The target was a MoaD/ThiS family protein from Myxococcia.

Target sequence: MPTVLIPPPYRGPTQGTGEVEVEGGDVLGSLEDVDRKFPGFLAQVVNEDGAVLPFVKLFKNGDQLDVAEALRTPVGGDDEIEVLAAIAGG

Starting minibinder sequence: DPPLKLTLDIKRDGNILDVKLTAEGGVSVSTTTMKPRKKMILYGIRFIAQFIENLLKVSKDVDRIVDLFEEALGDIEKVEEKTVTIEVN

Here is the predicted structure of the unmutated complex.
Amino acid sequence: MPTVLIPPPYRGPTQGTGEVEVEGGDVLGSLEDVDRKFPGFLAQVVNEDGAVLPFVKLFKNGDQLDVAEALRTPVGGDDEIEVLAAIAGG
Amino acid sequence: DPPLKLTLDIKRDGNILDVKLTAEGGVSVSTTTMKPRKKMILYGIRFIAQFIENLLKVSKDVDRIVDLFEEALGDIEKVEEKTVTIEVN
């Protein structure tokens, strides 16, 4: 089953869980699967218009996904979707 | 434009690598990769450097920033904890 890898700063909604098995289909479906199990996760990655937030990047099996096409990228098998987030601080 | 001074802090905790970039003046951006290979680490540095430039509204050469940090870090996949400061014009 595909998995979504969640960085520590985004593990509030997932209650500390860092790897979530998903049904997949495409990247958006994978992220929605995480949110279904752990409500609040998706809002950290995608805005209300359905676009990936500018401080988030998505990877499939270590390859960066193009921002314009990332969410529609096919996901299946043992694919790993990594979420990389820029966290501003002081 | 004045030179930009950047400090990179890398800390590994098992398979998790925390990368933090701090611009002189106090703006700091961090990211975390959970499958840290050289390519992912360098992308992480590039990503947060680009984000800092956007926040500060500056246009330094991001490729040069990444190259300078890569050179300073050496064998980046073996880094456990390191702090590097560079300056770019």
């Amino acid at each position: 089953m595909p998995t979504v890898l969640i960085p520590p700063p985004y593990r509030g909604p997932t209650q500390g869980t860092g790897e979530v098995e998903v049904e997949g289909g495409d990247v958006l479906g994978s992220l929605e699967d995480v949110d279904r199990k752990f409500p609040g996760f998706l809002a950290q990655v995608v805005n209300e218009d359905g676009a990936v937030l500018p401080f988030v990047k998505l990877f499939k099996n270590g390859d960066q996904l193009d921002v314009a096409e990332a969410l529609r990228t096919p996901v299946g098998g043992d694919d790993e979707i990594e979420v990389l987030a820029a966290i501003a601080g002081g | 434009d004045p030179p930009l001074k950047l400090t990179l802090d890398i800390k590994r905790d098992g398979n998790i690598l925390d990368v933090k970039l701090t611009a002189e003046g106090g703006v700091s951006v961090s990211t975390t990769t959970m499958k840290p290979r050289k390519k992912m680490i360098l992308y992480g540095i590039r990503f947060i450097a680009q984000f800092i430039e956007n926040l500060l509204k500056v246009s330094k050469d991001v490729d040069r920033i990444v190259d300078l940090f890569e050179e300073a870090l050496g064998d980046i996949e073996k880094v456990e904890e390191k702090t590097v400061t560079i300056e770019v014009n």

All structures and binding effects described here were computed, and none was measured.

Design 1 changed the binder's S to I at position 30 and Y to Q at position 43, and its predicted interaction kept about the starting strength. I30 retained the backbone hydrogen bond to target I87. Y43 had lain against target K57, F59, Q64 and L84, hydrogen bonding to Q64, whereas Q43 touched only F59. Neither edit was kept.

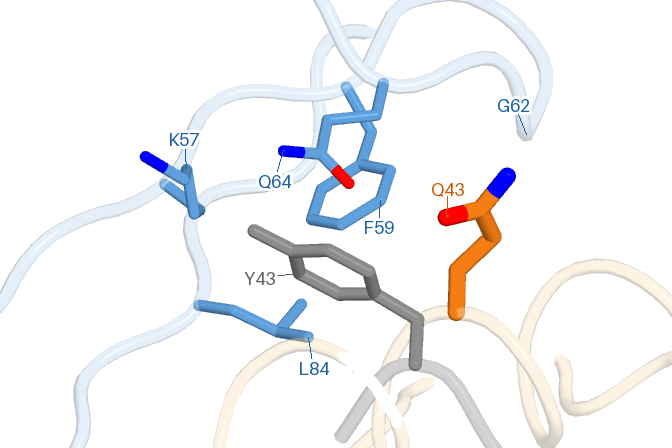
Y to Q at position 43 near target K57, F59, Q64 and L84, with the old side chain gray, the new one orange and target residues blue. The close-ups each come from a single predicted structure, whose polar contacts are dashed; the text follows the consensus of the predictions, so the two can differ.

Design 2, with K to R at position 35 and Y to D at position 43, was a predicted improvement on the start. In the binder's loop, R35 kept lysine's contact with target L5 and salt bridge to E80, and also bridged to E19, perhaps through its broader charged group. D43, on the first helix, touched only target F59. Both edits were carried forward.

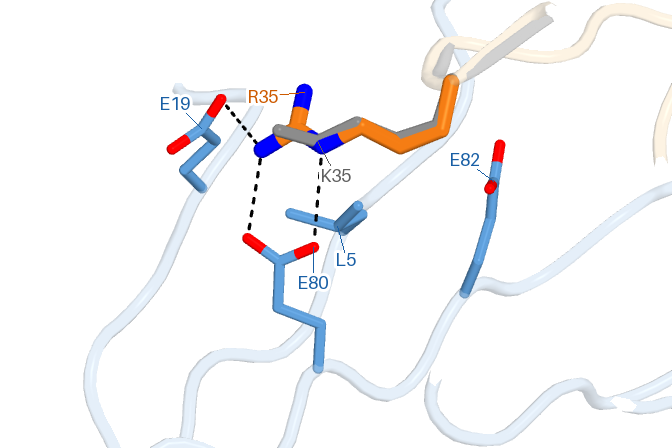
K to R at position 35, with target L5, E19, E80 and E82.

With M to W at position 34 and M to H at position 40, design 3 was predicted to bind far worse than the best design so far. M34 had nestled against target L5, I6 and P7, and M40 against F59 and E82. Rigid rings may have fitted poorly where flexible methionines had sat, but no reliable binding pose emerged.

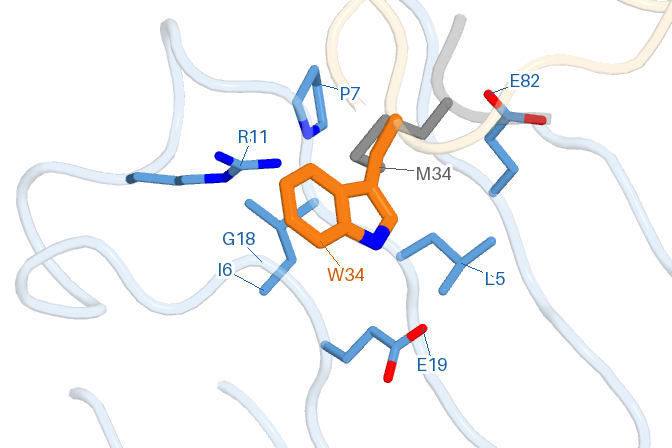
M to W at position 34, with target L5, I6, P7 and E82.

Design 4, with S to A at position 30 and R to K at position 35, lost out in predicted binding. A30 preserved the backbone bond to target I87. K35 still paired with target E80 but no longer with E19, the likelier source of the loss.

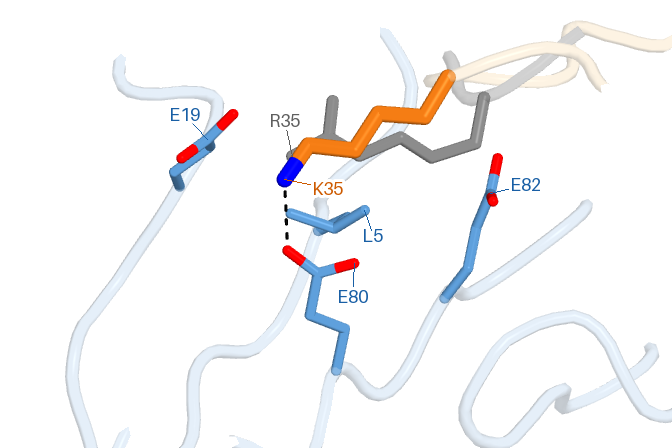
R to K at position 35, with target L5, E19 and E80.

In design 5, S to H at position 28 and M to W at position 40 weakened the modelled interaction. H28 kept its backbone bond to target G89 and also leaned against that residue. W40 lay against target N61 and G62 instead of F59 and E82, suggesting that the indole was too large for methionine's place.

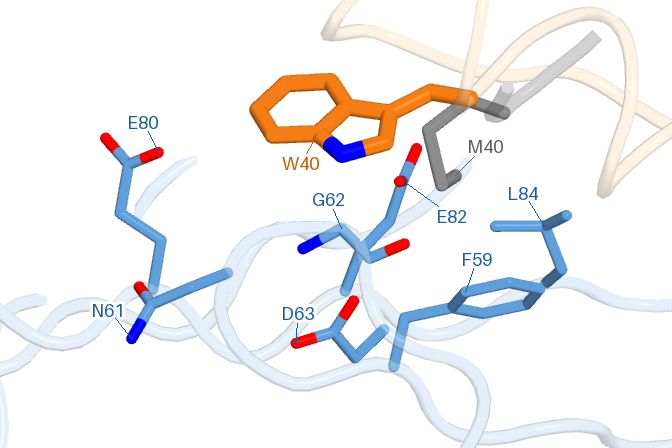
M to W at position 40, with target F59, N61, G62 and E82.

Design 6, with R to E at position 35 and M to I at position 40, was a computed regression. E35 gave up the salt bridges and put a negative charge near target E80 and E82, where repulsion was likely. The branched I40 touched target G62 rather than F59 and E82.

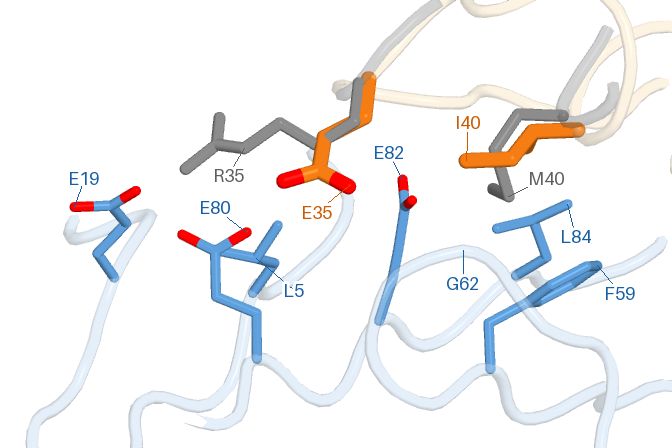
R to E at position 35 and M to I at position 40, with target F59, G62, E80 and E82.

With I to F at position 16 and D to Q at position 43, design 7 was predicted to bind far better than the best design so far. F16, like isoleucine, only grazed target R11. The longer, neutral Q43 stayed against target F59 and hydrogen bonded to the backbone of G62 and Q64, plausibly explaining the gain. Binder M34 meanwhile traded target I6 and P7 for E19. Both edits were carried forward.

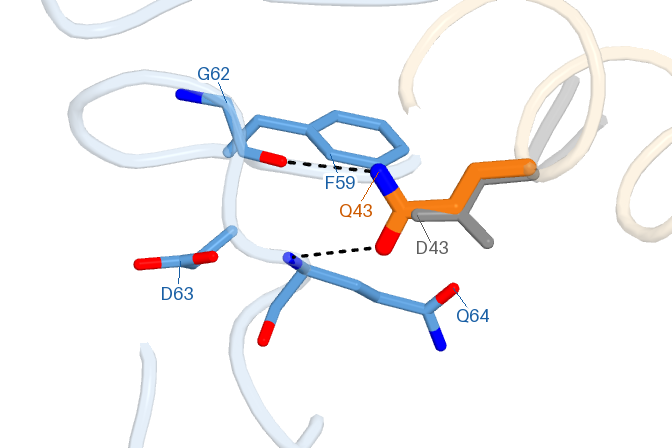
D to Q at position 43, with target F59, G62 and Q64.

Design 8, with R to K at position 35 and Q to K at position 43, lost heavily in predicted binding. It could not be placed reliably on the target. The edits removed the side chains that had bonded to target E19 and E80 and to the backbone of G62 and Q64, and lysine may have substituted poorly.

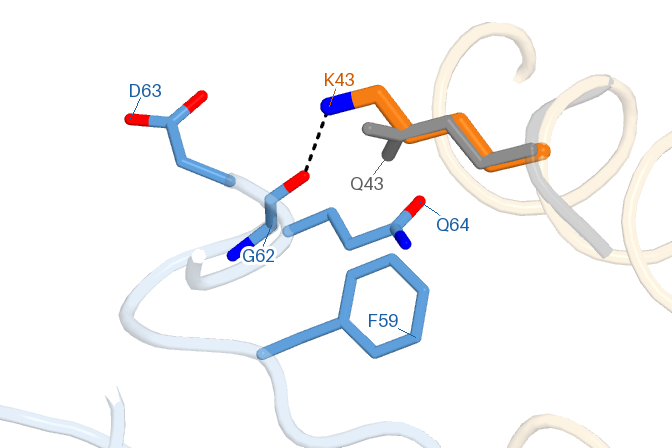
Q to K at position 43, with target F59, G62 and Q64.

In design 9, M to Y at position 40 and F to I at position 51 greatly weakened the predicted interaction. Y40 left target F59 and L84 for N61, G62 and a hydrogen bond to E80. Binder Q43 lost its bonds to the target backbone, possibly through crowding by the new ring. I51 retained target F55 but lost A86.

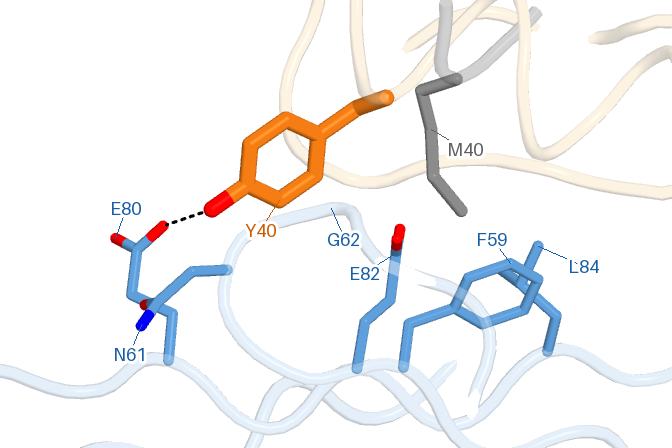
M to Y at position 40, with target F59, G62, E80 and L84.

Design 10, with T to S at position 33 and R to E at position 35, was a large predicted regression. T33 had hydrogen bonded to target E82, and R35 had paired with E19 and E80. Charge reversal beside these glutamates was a likely cause, although the new pose was too uncertain to interpret.

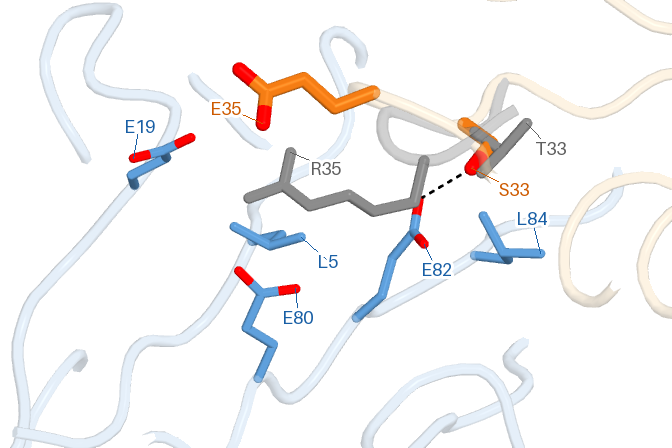
R to E at position 35 and T to S at position 33, with target E19, E80 and E82.

With R to H at position 35 and F to Y at position 47, design 11 was expected to bind far worse. No dependable pose was found. The shorter, mostly neutral histidine may have forfeited the salt bridges, while tyrosine brought a hydroxyl to the largely nonpolar site F47 had occupied among target V56, K57 and L84 to A86.

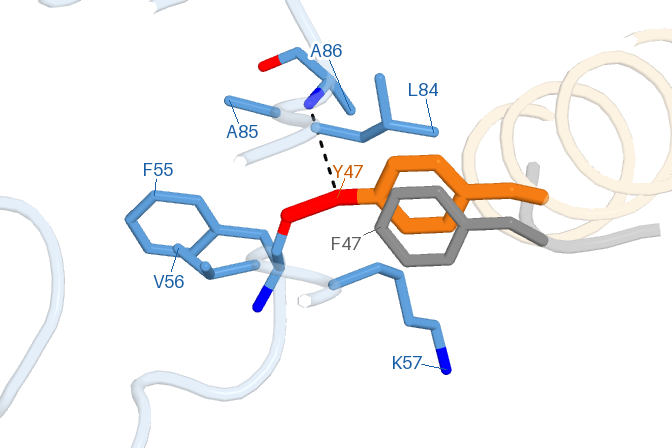
F to Y at position 47, with target V56, K57, L84 and A86.

Design 12, with T to I at position 32 and G to F at position 44, fell far behind in predicted binding. T32 had rested on target P8, and G44 had just brushed L84. There may have been no room for a ring in place of glycine, but the geometry remained unresolved.

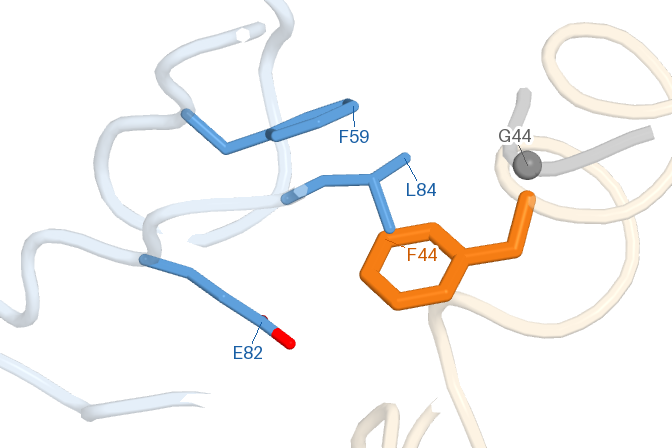
G to F at position 44, with target F59, E82 and L84.

In design 13, T to F at position 31 and Q to M at position 43 cost the modelled interaction much of its strength. F31 touched target L84 in place of a hydrogen bond to the A85 backbone. M43 touched target Q64 but lost F59 and glutamine's backbone bonds. Nonpolar contact apparently did not compensate for these polar links.

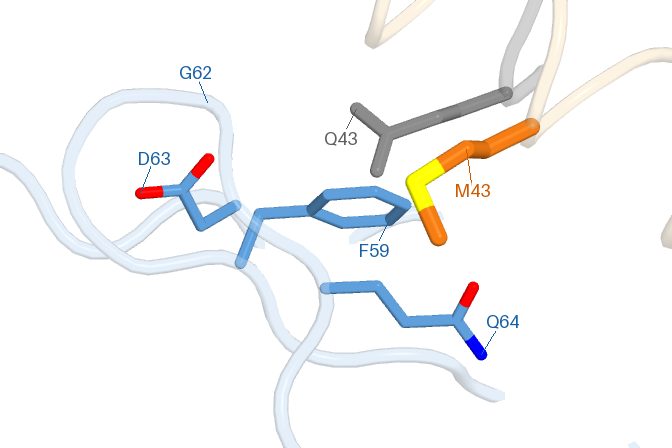
Q to M at position 43, with target F59, G62 and Q64.

Design 14, with F to E at position 16 and R to K at position 35, was a predicted step back. E16 formed a salt bridge with target R11, which phenylalanine had hardly reached, but K35 lost the bridge to target E19. Binder M34 also shifted from target E19 to I6, P7 and E82. The new charge pair seemed insufficient to offset the loop changes.

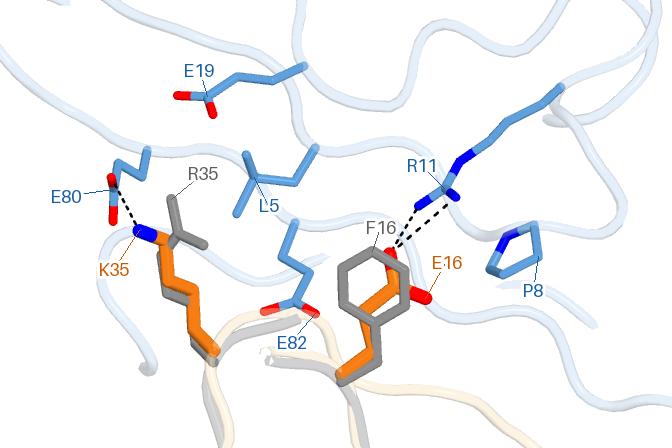
R to K at position 35 and F to E at position 16, with target R11, E19 and E80.

With F to Y at position 16 and F to Q at position 51, design 15 was predicted to bind better than the best design so far. Y16 lay against target R11 and hydrogen bonded to it, replacing a glancing contact. Q51 kept target A86 but lost F55. Tyrosine offered the readier explanation, though its effect was not isolated. Both edits were carried forward.

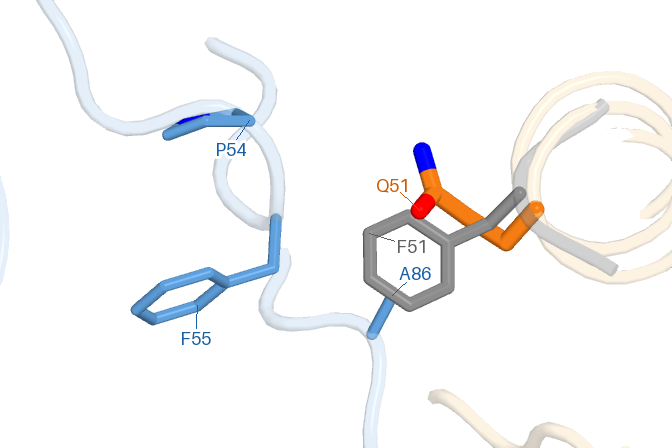
F to Q at position 51, with target P54, F55 and A86.

Design 16, with S to F at position 30 and K to N at position 39, lost by a wide margin in predicted binding. S30 had shared a backbone bond with target I87, and K39 a salt bridge with D63. Neutral asparagine could not replace that charge, but without a trustworthy pose the cause stayed uncertain.

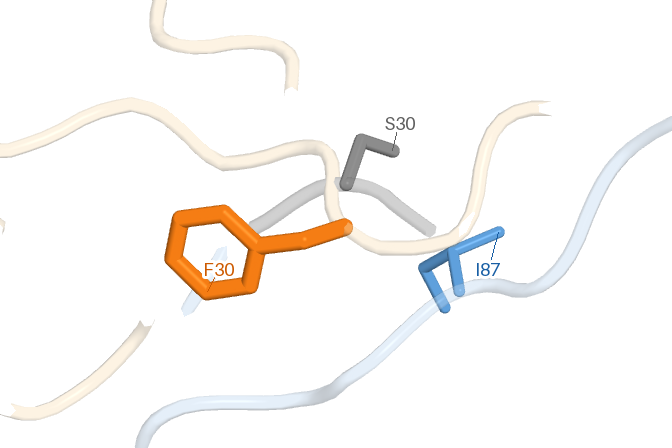
S to F at position 30, overlaid on the earlier design's pose, with target I87.

In design 17, S to Y at position 28 and R to K at position 37 left the predicted strength about unchanged. Y28 kept the backbone bond to target G89 and added contact with G89 and G90, to no evident benefit. Neither residue at binder position 37 engaged the target consistently. The edits were not kept.

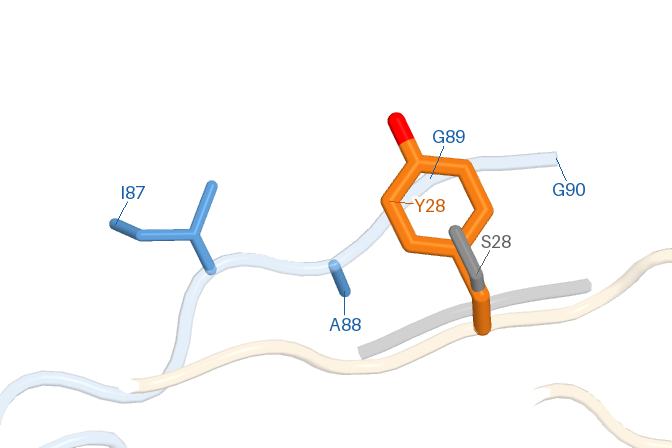
S to Y at position 28, with target I87 to G90.

Design 18, with Y to V at position 16 and T to I at position 32, was a large computed regression. I32 rested on target P8 as threonine had. The short V16 lost both the packing and the hydrogen bond with target R11, which probably contributed.

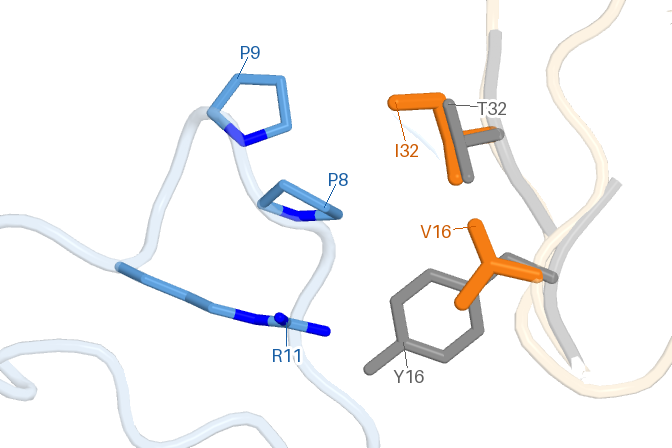
T to I at position 32 and Y to V at position 16, with target P8, P9 and R11.

With S to D at position 28 and M to K at position 40, design 19 was predicted to bind far worse. S28 had shared a backbone bond with target G89, and M40 had covered F59 and L84. Burying lysine's charge on that nonpolar patch may have been costly, although no reliable complex was obtained.

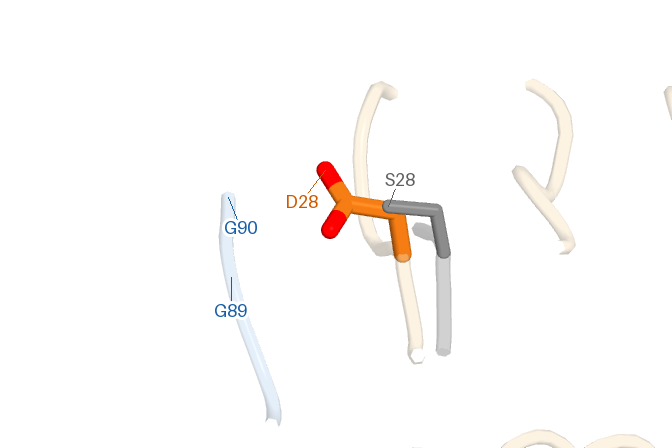
S to D at position 28, with target G89 and G90.

Design 15 was the best overall, with a confidently modelled interface and far better predicted binding than the start. Its net edits were I to Y at position 16, K to R at position 35, Y to Q at position 43 and F to Q at position 51.

Final sequence: DPPLKLTLDIKRDGNYLDVKLTAEGGVSVSTTTMRPRKKMILQGIRFIAQQIENLLKVSKDVDRIVDLFEEALGDIEKVEEKTVTIEVN

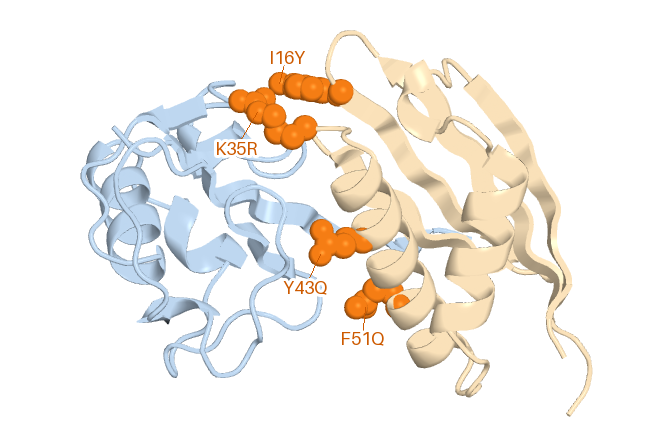
The final complex, with the target pale blue, the binder pale orange and side chains that differ from the start as orange spheres.

The predictions favored a binder whose third strand paired with the target backbone through positions 28, 30 and 31, with T32 on target P8 and T33 bonded to E82. Because edits came in pairs, individual preferences remained inferences. These were arginine at 35 for target E19 and E80, glutamine at 43 for the G62 and Q64 backbone, and tyrosine at 16 for R11. The favored designs also retained M34 on target L5, M40 on F59 and L84, F47 between V56 and A86, and K39 opposite D63, while position 51 did not need to be aromatic. The predictions disfavored designs that replaced either methionine, put an acidic or shorter residue at 35, added bulk at 44, or traded the hydrogen bonding side chains at 16, 31 and 43 for nonpolar ones.